The target was a gamma-glutamylcyclotransferase AIG2-like domain-containing protein from Cytophagales.

Target sequence: MEYLFVYGTLLSTFPENPFRLFLEKNTQFVGEAFTYGKLFLVDYYPGLIPNNHHENHKVFGEIVNFNGSLDILAYLDEYEDFNSNDISNSLYIRELKECFLLENNKSFNCHTYIYNKNVDNLKFLTNGRFILR

Starting minibinder: QRASSSARNFSEEQLEFLLEYYKLKAEIFEARIAAGGPNRDLREDILRRARRKVAEYEAAIREVEARQ

The predicted pose of the binder on its target:
Amino acid sequence: MEYLFVYGTLLSTFPENPFRLFLEKNTQFVGEAFTYGKLFLVDYYPGLIPNNHHENHKVFGEIVNFNGSLDILAYLDEYEDFNSNDISNSLYIRELKECFLLENNKSFNCHTYIYNKNVDNLKFLTNGRFILR
Amino acid sequence: QRASSSARNFSEEQLEFLLEYYKLKAEIFEARIAAGGPNRDLREDILRRARRKVAEYEAAIREVEARQ
Repeated sequence: MEYLFVYGTLLSTFPENPFRLFLEKNTQFVGEAFTYGKLFLVDYYPGLIPNNHHENHKVFGEIVNFNGSLDILAYLDEYEDFNSNDISNSLYIRELKECFLLENNKSFNCHTYIYNKNVDNLKFLTNGRFILR
Repeated sequence: QRASSSARNFSEEQLEFLLEYYKLKAEIFEARIAAGGPNRDLREDILRRARRKVAEYEAAIREVEARQ
């Protein structure tokens, strides 16, 4: 059983995203969650950046689970534009990251897409939540 | 010209979804760049990546169809 943390356009609050059909068919909702990190607005979608060691910012989202299938992760990687054969050039990098359920603070090591470009000119979403208007 | 190894492992239906997804993304970023505003270099990089993906998936679909 593997876990995915989503915090952007893959959230259940965006039901019109066509990729949601794939997620709903291949994953089960575990719960609302957070991970430690900073959230920035890349464009119409966000990016997560690790905290510096003095920071305790949180990013909020959802954990889903799935049976560990190379096909599921490979397809997600194409959707997120992560290339494991050219990590440094990828816009997002997939890493395992500890995430915590809001309900009970139980933790899971979740696949998470980490933004891999400069954020200096991007809007910092200080509340750690991605909401389209 | 050659599809990536991960793209070769997808069904034609999955490749068609990815193709349409990145075509739409390219259209969105073309419009955002044309409208102006901040982060032009980032948006141009995103557009170039989307166009590369479109070409990759078009090639992969042709390869899958040729094997039929």

Every structure and binding outcome here was computed from a model of the interface, and none was measured.

## Mutant 1

We begin with tryptophan in place of the binder's Phe17 and phenylalanine in place of its Tyr21, both in helix 2. Phe17 had rested on the target's Pro18 and Phe19, and Tyr21 on its Tyr79.

With these edits, the binder was predicted to roughly match its parent, the best design so far, which was therefore kept. Trp17 touched only Pro18, while Phe21 reached both Phe19 and Tyr79, so the changes may have balanced.

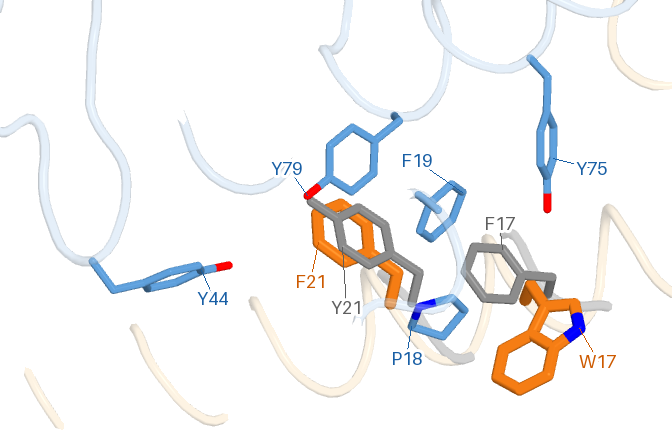
Tryptophan in place of Phe17 and phenylalanine in place of Tyr21 near the target's Pro18, Phe19 and Tyr79, with old side chains gray, new ones orange and target residues blue. Each close-up shows one of several predicted models, with close polar atoms joined by dashes; the discussion ignores those that don't recur across predictions.

## Mutant 2

Next came glutamate in place of Gln14, which lay against the target's Tyr75, and alanine in place of Phe29, which covered the target's Asp43, Tyr44 and Tyr45.

Predicted affinity declined, and the parent stayed. Glu14 held on to Tyr75 and added a backbone hydrogen bond, but Ala29 made no lasting contact, and the binder's Arg43 lost its salt bridge to Asp43. Uncovering that loop was the likelier cost, though the edits were not separated.

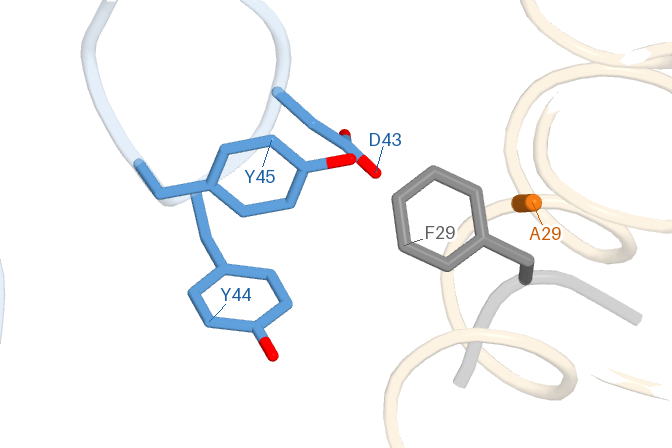
Alanine in place of Phe29, beside the target's Asp43, Tyr44 and Tyr45.

## Mutant 3

In helix 3, this mutant had glutamate in place of Asp45 and lysine in place of Ile46. Asp45 had grazed the target's Lys117, and Ile46 its Val42, Tyr45 and Leu91.

The prediction was for much weaker binding, and both edits were dropped. The model could not place the binder reliably. A charge among those largely nonpolar neighbors may have been unwelcome, but there were no contacts to check.

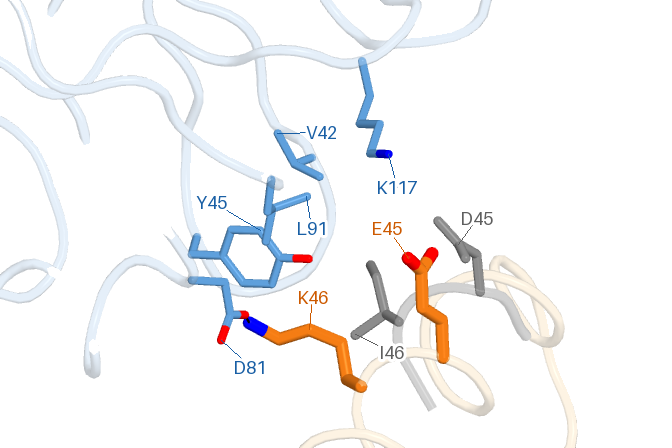
Glutamate in place of Asp45 and lysine in place of Ile46, with the target's Val42, Tyr45, Leu91 and Lys117.

## Mutant 4

Back in helix 2, we had asparagine in place of Leu18, which nestled against the target's Tyr75 and Glu78, and glutamate in place of Arg32, which formed a salt bridge with the target's Asp43.

According to the model, binding fell sharply, so the parent stood. Again no trustworthy pose emerged. Losing a hydrophobic contact or setting acid against acid could each have been responsible.

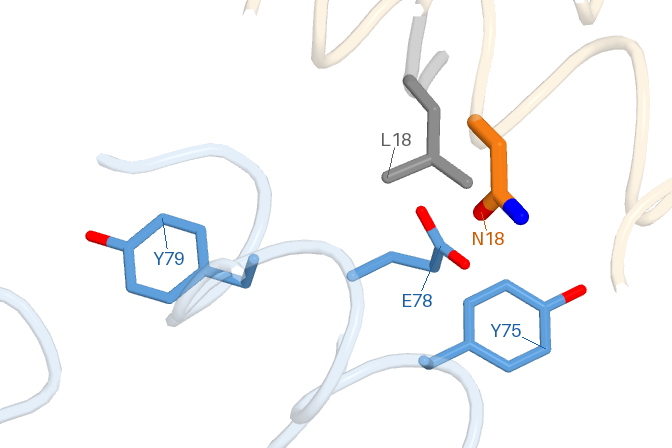
Asparagine in place of Leu18, near the target's Tyr75, Glu78 and Tyr79.

## Mutant 5

Here there was one edit, methionine in place of Leu42 in helix 3. The leucine had only skimmed the target's Val42, Tyr115 and Leu122.

This binder was predicted to outperform the parent, and it became the new parent. Met42 settled against Leu122, and the binder's Leu18 and Tyr21 both gained contact with the target's Phe19. The longer, flexible side chain probably reached nonpolar surface more easily.

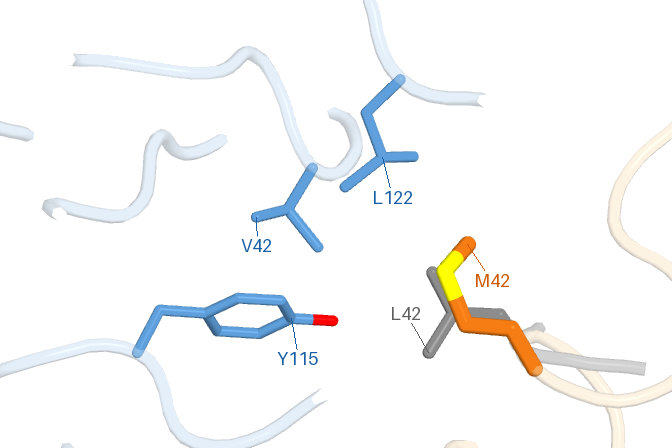
Methionine in place of Leu42, with the target's Val42, Tyr115 and Leu122.

## Mutant 6

Then came methionine in place of Tyr21 and histidine in place of Asn39. Tyr21 now lay on the target's Phe19 and Tyr79 and hydrogen-bonded to its Tyr44. Asn39, in a binder loop, brushed the target's Asn121 and Leu122.

Computed affinity dropped steeply, and neither edit was kept. Met21 retained Phe19 and Tyr79 but lacked the hydrogen bond, while His39 pressed on Asn121 and Leu122. Either the missing ring at 21 or the added bulk at 39 might have hurt.

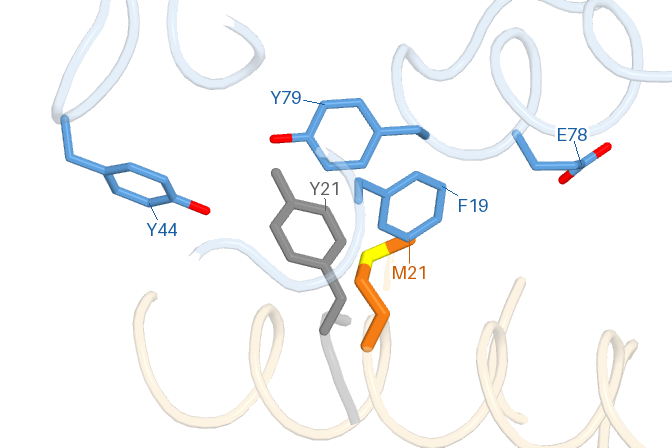
Methionine in place of Tyr21, among the target's Phe19, Tyr44 and Tyr79.

## Mutant 7

This mutant carried asparagine in place of Phe17, which by then touched the target's Pro18, and phenylalanine in place of Leu24, which had no consistent partner on the target.

The call from the model was stronger binding, and both edits went forward. Asn17 lay against the target's Phe19, and Phe24 reached its Tyr44. The new aromatic pairing was a plausible source of the gain, though neither edit was tested alone.

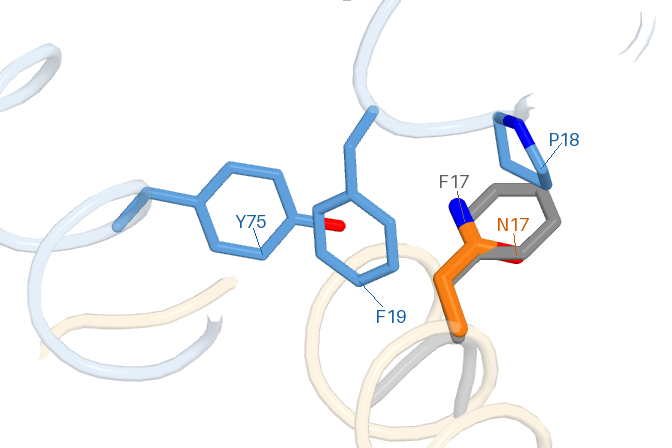
Asparagine in place of Phe17, near the target's Pro18, Phe19 and Tyr75.

## Mutant 8

Now consider phenylalanine in place of Asn39, the loop residue just within reach of the target's Asn121 and Leu122.

In the model, this edit decreased binding, and it was discarded. Phe39 sat against both residues, but the binder's Met42 lost Leu122. The ring apparently competed with the methionine, so closer contact in one place cost contact in another.

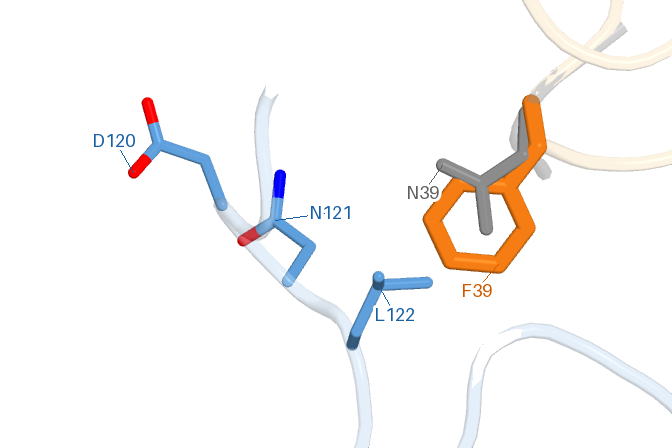
Phenylalanine in place of Asn39, beside the target's Asp120, Asn121 and Leu122.

## Mutant 9

Helix 3 next received lysine in place of Arg43 and leucine in place of Asp45. The old residues had lightly touched the target's Asp43 and Lys117, respectively.

The binder was predicted to fall far short of the parent, which remained. Lys43 found no stable partner, Leu45 leaned on Lys117, and Met42 slipped off the target's Leu122. Weaker charge pairing may have contributed, but such faint original contacts hardly explained so large a loss.

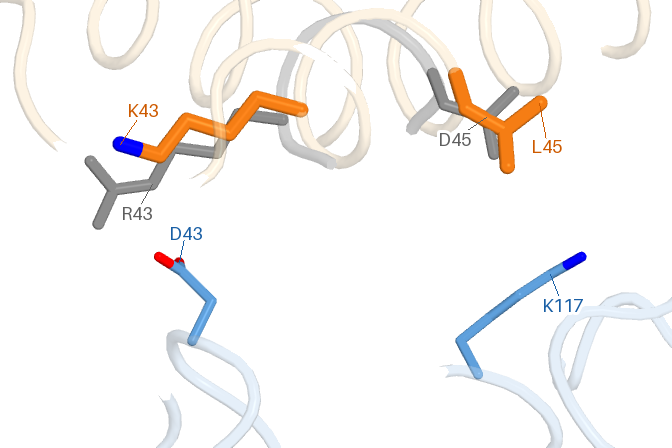
Lysine in place of Arg43 and leucine in place of Asp45, with the target's Asp43 and Lys117.

## Mutant 10

We return to helix 2 with histidine in place of Tyr21. The tyrosine had sat among the target's Phe19, Tyr44 and Tyr79, hydrogen-bonding to Tyr44.

Predicted affinity hardly moved, and tyrosine stayed. His21 gave up Tyr44 but kept Phe19 and Tyr79, and it hydrogen-bonded to the backbone of Tyr79. A smaller polar ring seemed able to do a similar job.

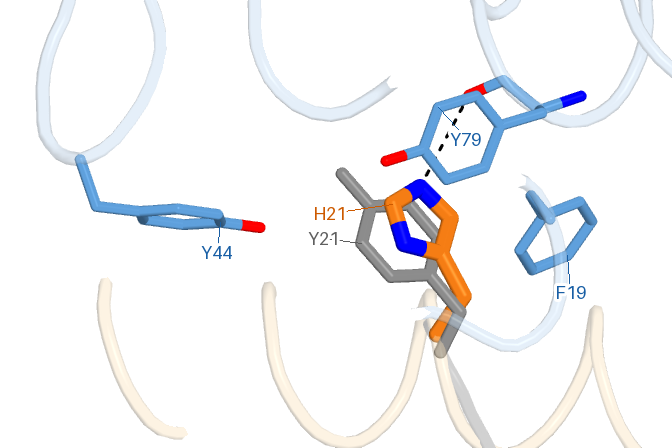
Histidine in place of Tyr21, with the target's Phe19, Tyr44 and Tyr79.

## Mutant 11

Earlier in that helix came arginine in place of Gln14, a neighbor of the target's Tyr75.

The forecast for binding was essentially flat, so the parent was retained. Arg14 kept Tyr75, reached the target's Phe22 and formed a salt bridge with its Asp71. Those additions brought no clear benefit, perhaps because water competes well for exposed charges.

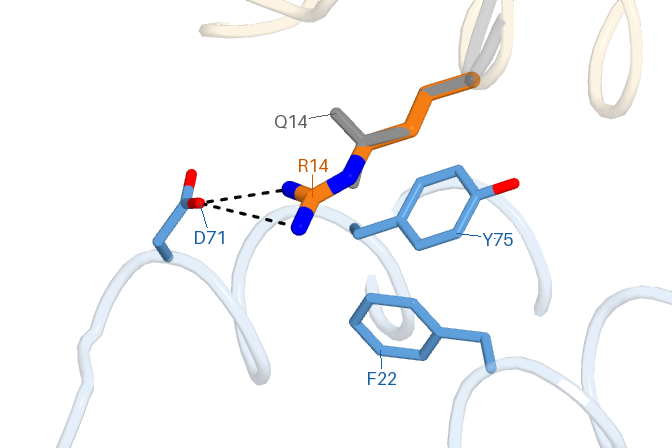
Arginine in place of Gln14, with the target's Phe22, Asp71 and Tyr75.

## Mutant 12

This edit put valine in place of Glu56, whose negative charge in helix 3 had sat near the target's Glu78.

According to the model, binding was largely unaffected, and the edit was not adopted. Val56 made no persistent target contact. The repulsion it removed had presumably been mild.

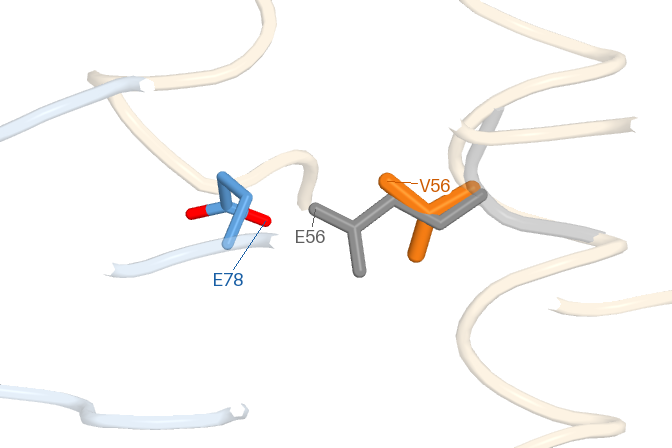
Valine in place of Glu56, near the target's Glu78.

## Mutant 13

Here we had tryptophan in place of Tyr21 and valine in place of Lys25. Tyr21 had contacted the target's Phe19, Tyr44 and Tyr79, and Lys25 had lain along its Tyr45.

With this pair, the binder was predicted to do far worse, and the parent stayed. The model found no convincing arrangement. Tryptophan may have been too bulky here, or valine too short and too poorly suited to a helix.

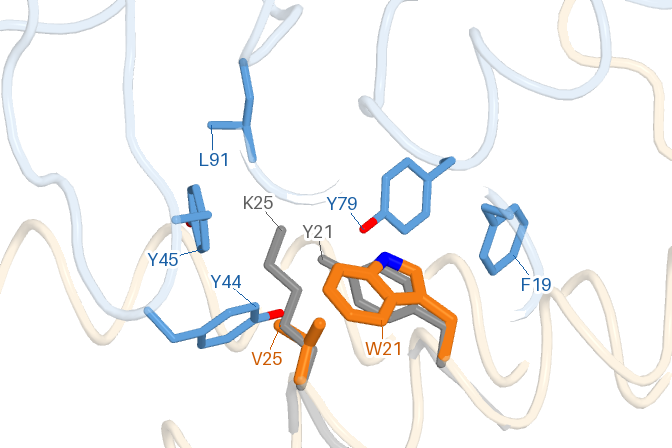
Tryptophan in place of Tyr21 and valine in place of Lys25, overlaid on the parent's pose by the target's Phe19, Tyr44, Tyr45 and Tyr79.

## Mutant 14

Both edits here fell in binder loops: leucine in place of Phe10 and glutamate in place of Asn39. Phe10 had covered the target's Ala74, Tyr75 and Glu78, while Asn39 had grazed its Asn121 and Leu122.

Computed affinity stayed about level, and the parent was kept. Leu10 retained Ala74 and Tyr75, and Glu39 hydrogen-bonded to Asn121. Small losses and gains may have cancelled.

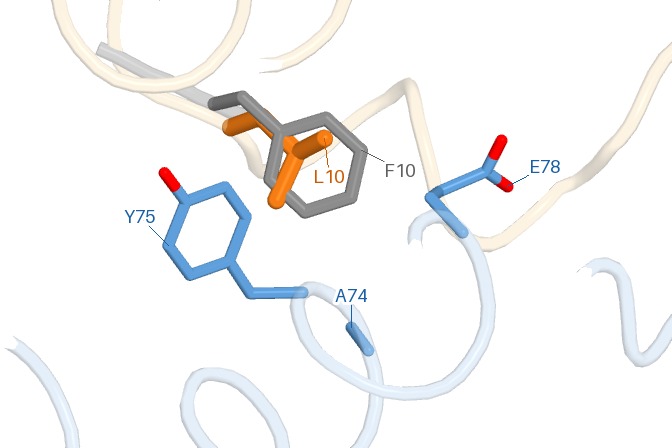
Leucine in place of Phe10, with the target's Ala74, Tyr75 and Glu78.

## Mutant 15

Next were isoleucine in place of Lys53 and phenylalanine in place of Tyr57, in helix 3. Lys53 had formed salt bridges with the target's Glu78 and Asp81, and Tyr57 had hydrogen-bonded to Glu78.

Binding was predicted to be far weaker, and the pair was rejected. The binder took a different pose, with Ile53 on the target's Phe14, Asn17 and Pro18, and Phe57 on Phe14. The polar links to the acidic patch had probably helped fix its orientation.

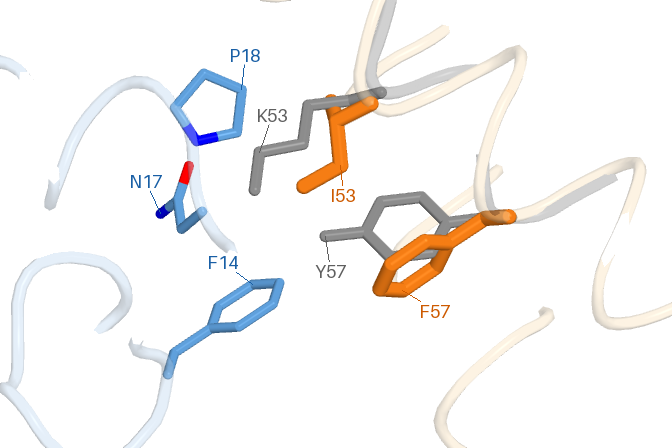
Isoleucine in place of Lys53 and phenylalanine in place of Tyr57, with the parent overlaid on the new pose by the target's Phe14, Asn17 and Pro18.

## Mutant 16

This mutant had valine in place of Ser6, in helix 1, and alanine in place of Ile46. Ser6 had hydrogen-bonded to the target's Glu78, and Ile46 had just skimmed its Tyr45.

The model indicated increased binding, and both edits were kept. Val6 only brushed Glu78, and Ala46 had no regular partner. However, the binder's Arg2 gained a salt bridge to Glu78, its Glu56 no longer sat near that acid, and its Met42 shifted from the target's Leu122 to Val42. The benefit was therefore probably indirect, and could not be assigned to either edit.

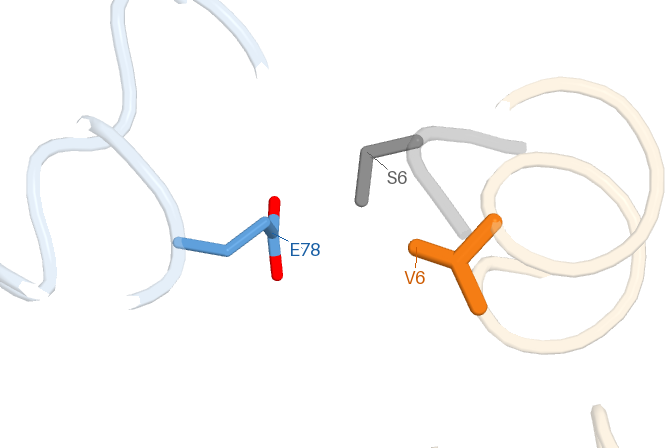
Valine in place of Ser6, beside the target's Glu78.

## What the target wanted

That last mutant was the best overall, with a confidently modelled interface and far stronger predicted binding than the start. It carried Val6, Asn17, Phe24, Met42 and Ala46.

Final sequence: QRASSVARNFSEEQLENLLEYYKFKAEIFEARIAAGGPNRDMREDALRRARRKVAEYEAAIREVEARQ

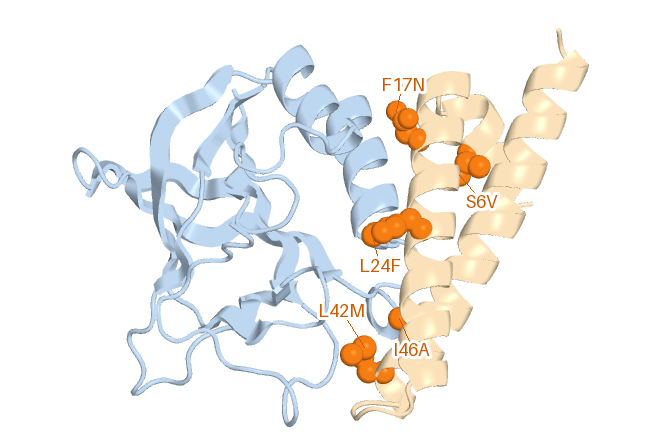
The final complex, with the target pale blue, the binder pale orange and side chains changed from the start as orange spheres.

The predictions favored a largely hydrophobic face on helix 2, with Leu18 against the target's Phe19 and Tyr75, and Phe24, the long Lys25 and Phe29 along its Tyr44 and Tyr45. Position 21 seemed to suit a modest aromatic ring, whether tyrosine, phenylalanine or histidine. Methionine at 42, facing the target's Val42 and Leu122, was the only edit shown to help on its own.

Around that face, they favored complementary polar groups: Arg2, Lys53 and Tyr57 at the target's Glu78, Lys53 also at Asp81, Arg32 at Asp43, and the binder's Asp45 at Lys117. Positions 14, 17 and 56 appeared more forgiving.

The predictions argued against a bulky ring at 39. Judging from paired edits only, they also discouraged lysine at 46, an acid at 32, replacing Asp45, shrinking Phe29, making position 18 polar, or stripping the polar groups from 53 and 57.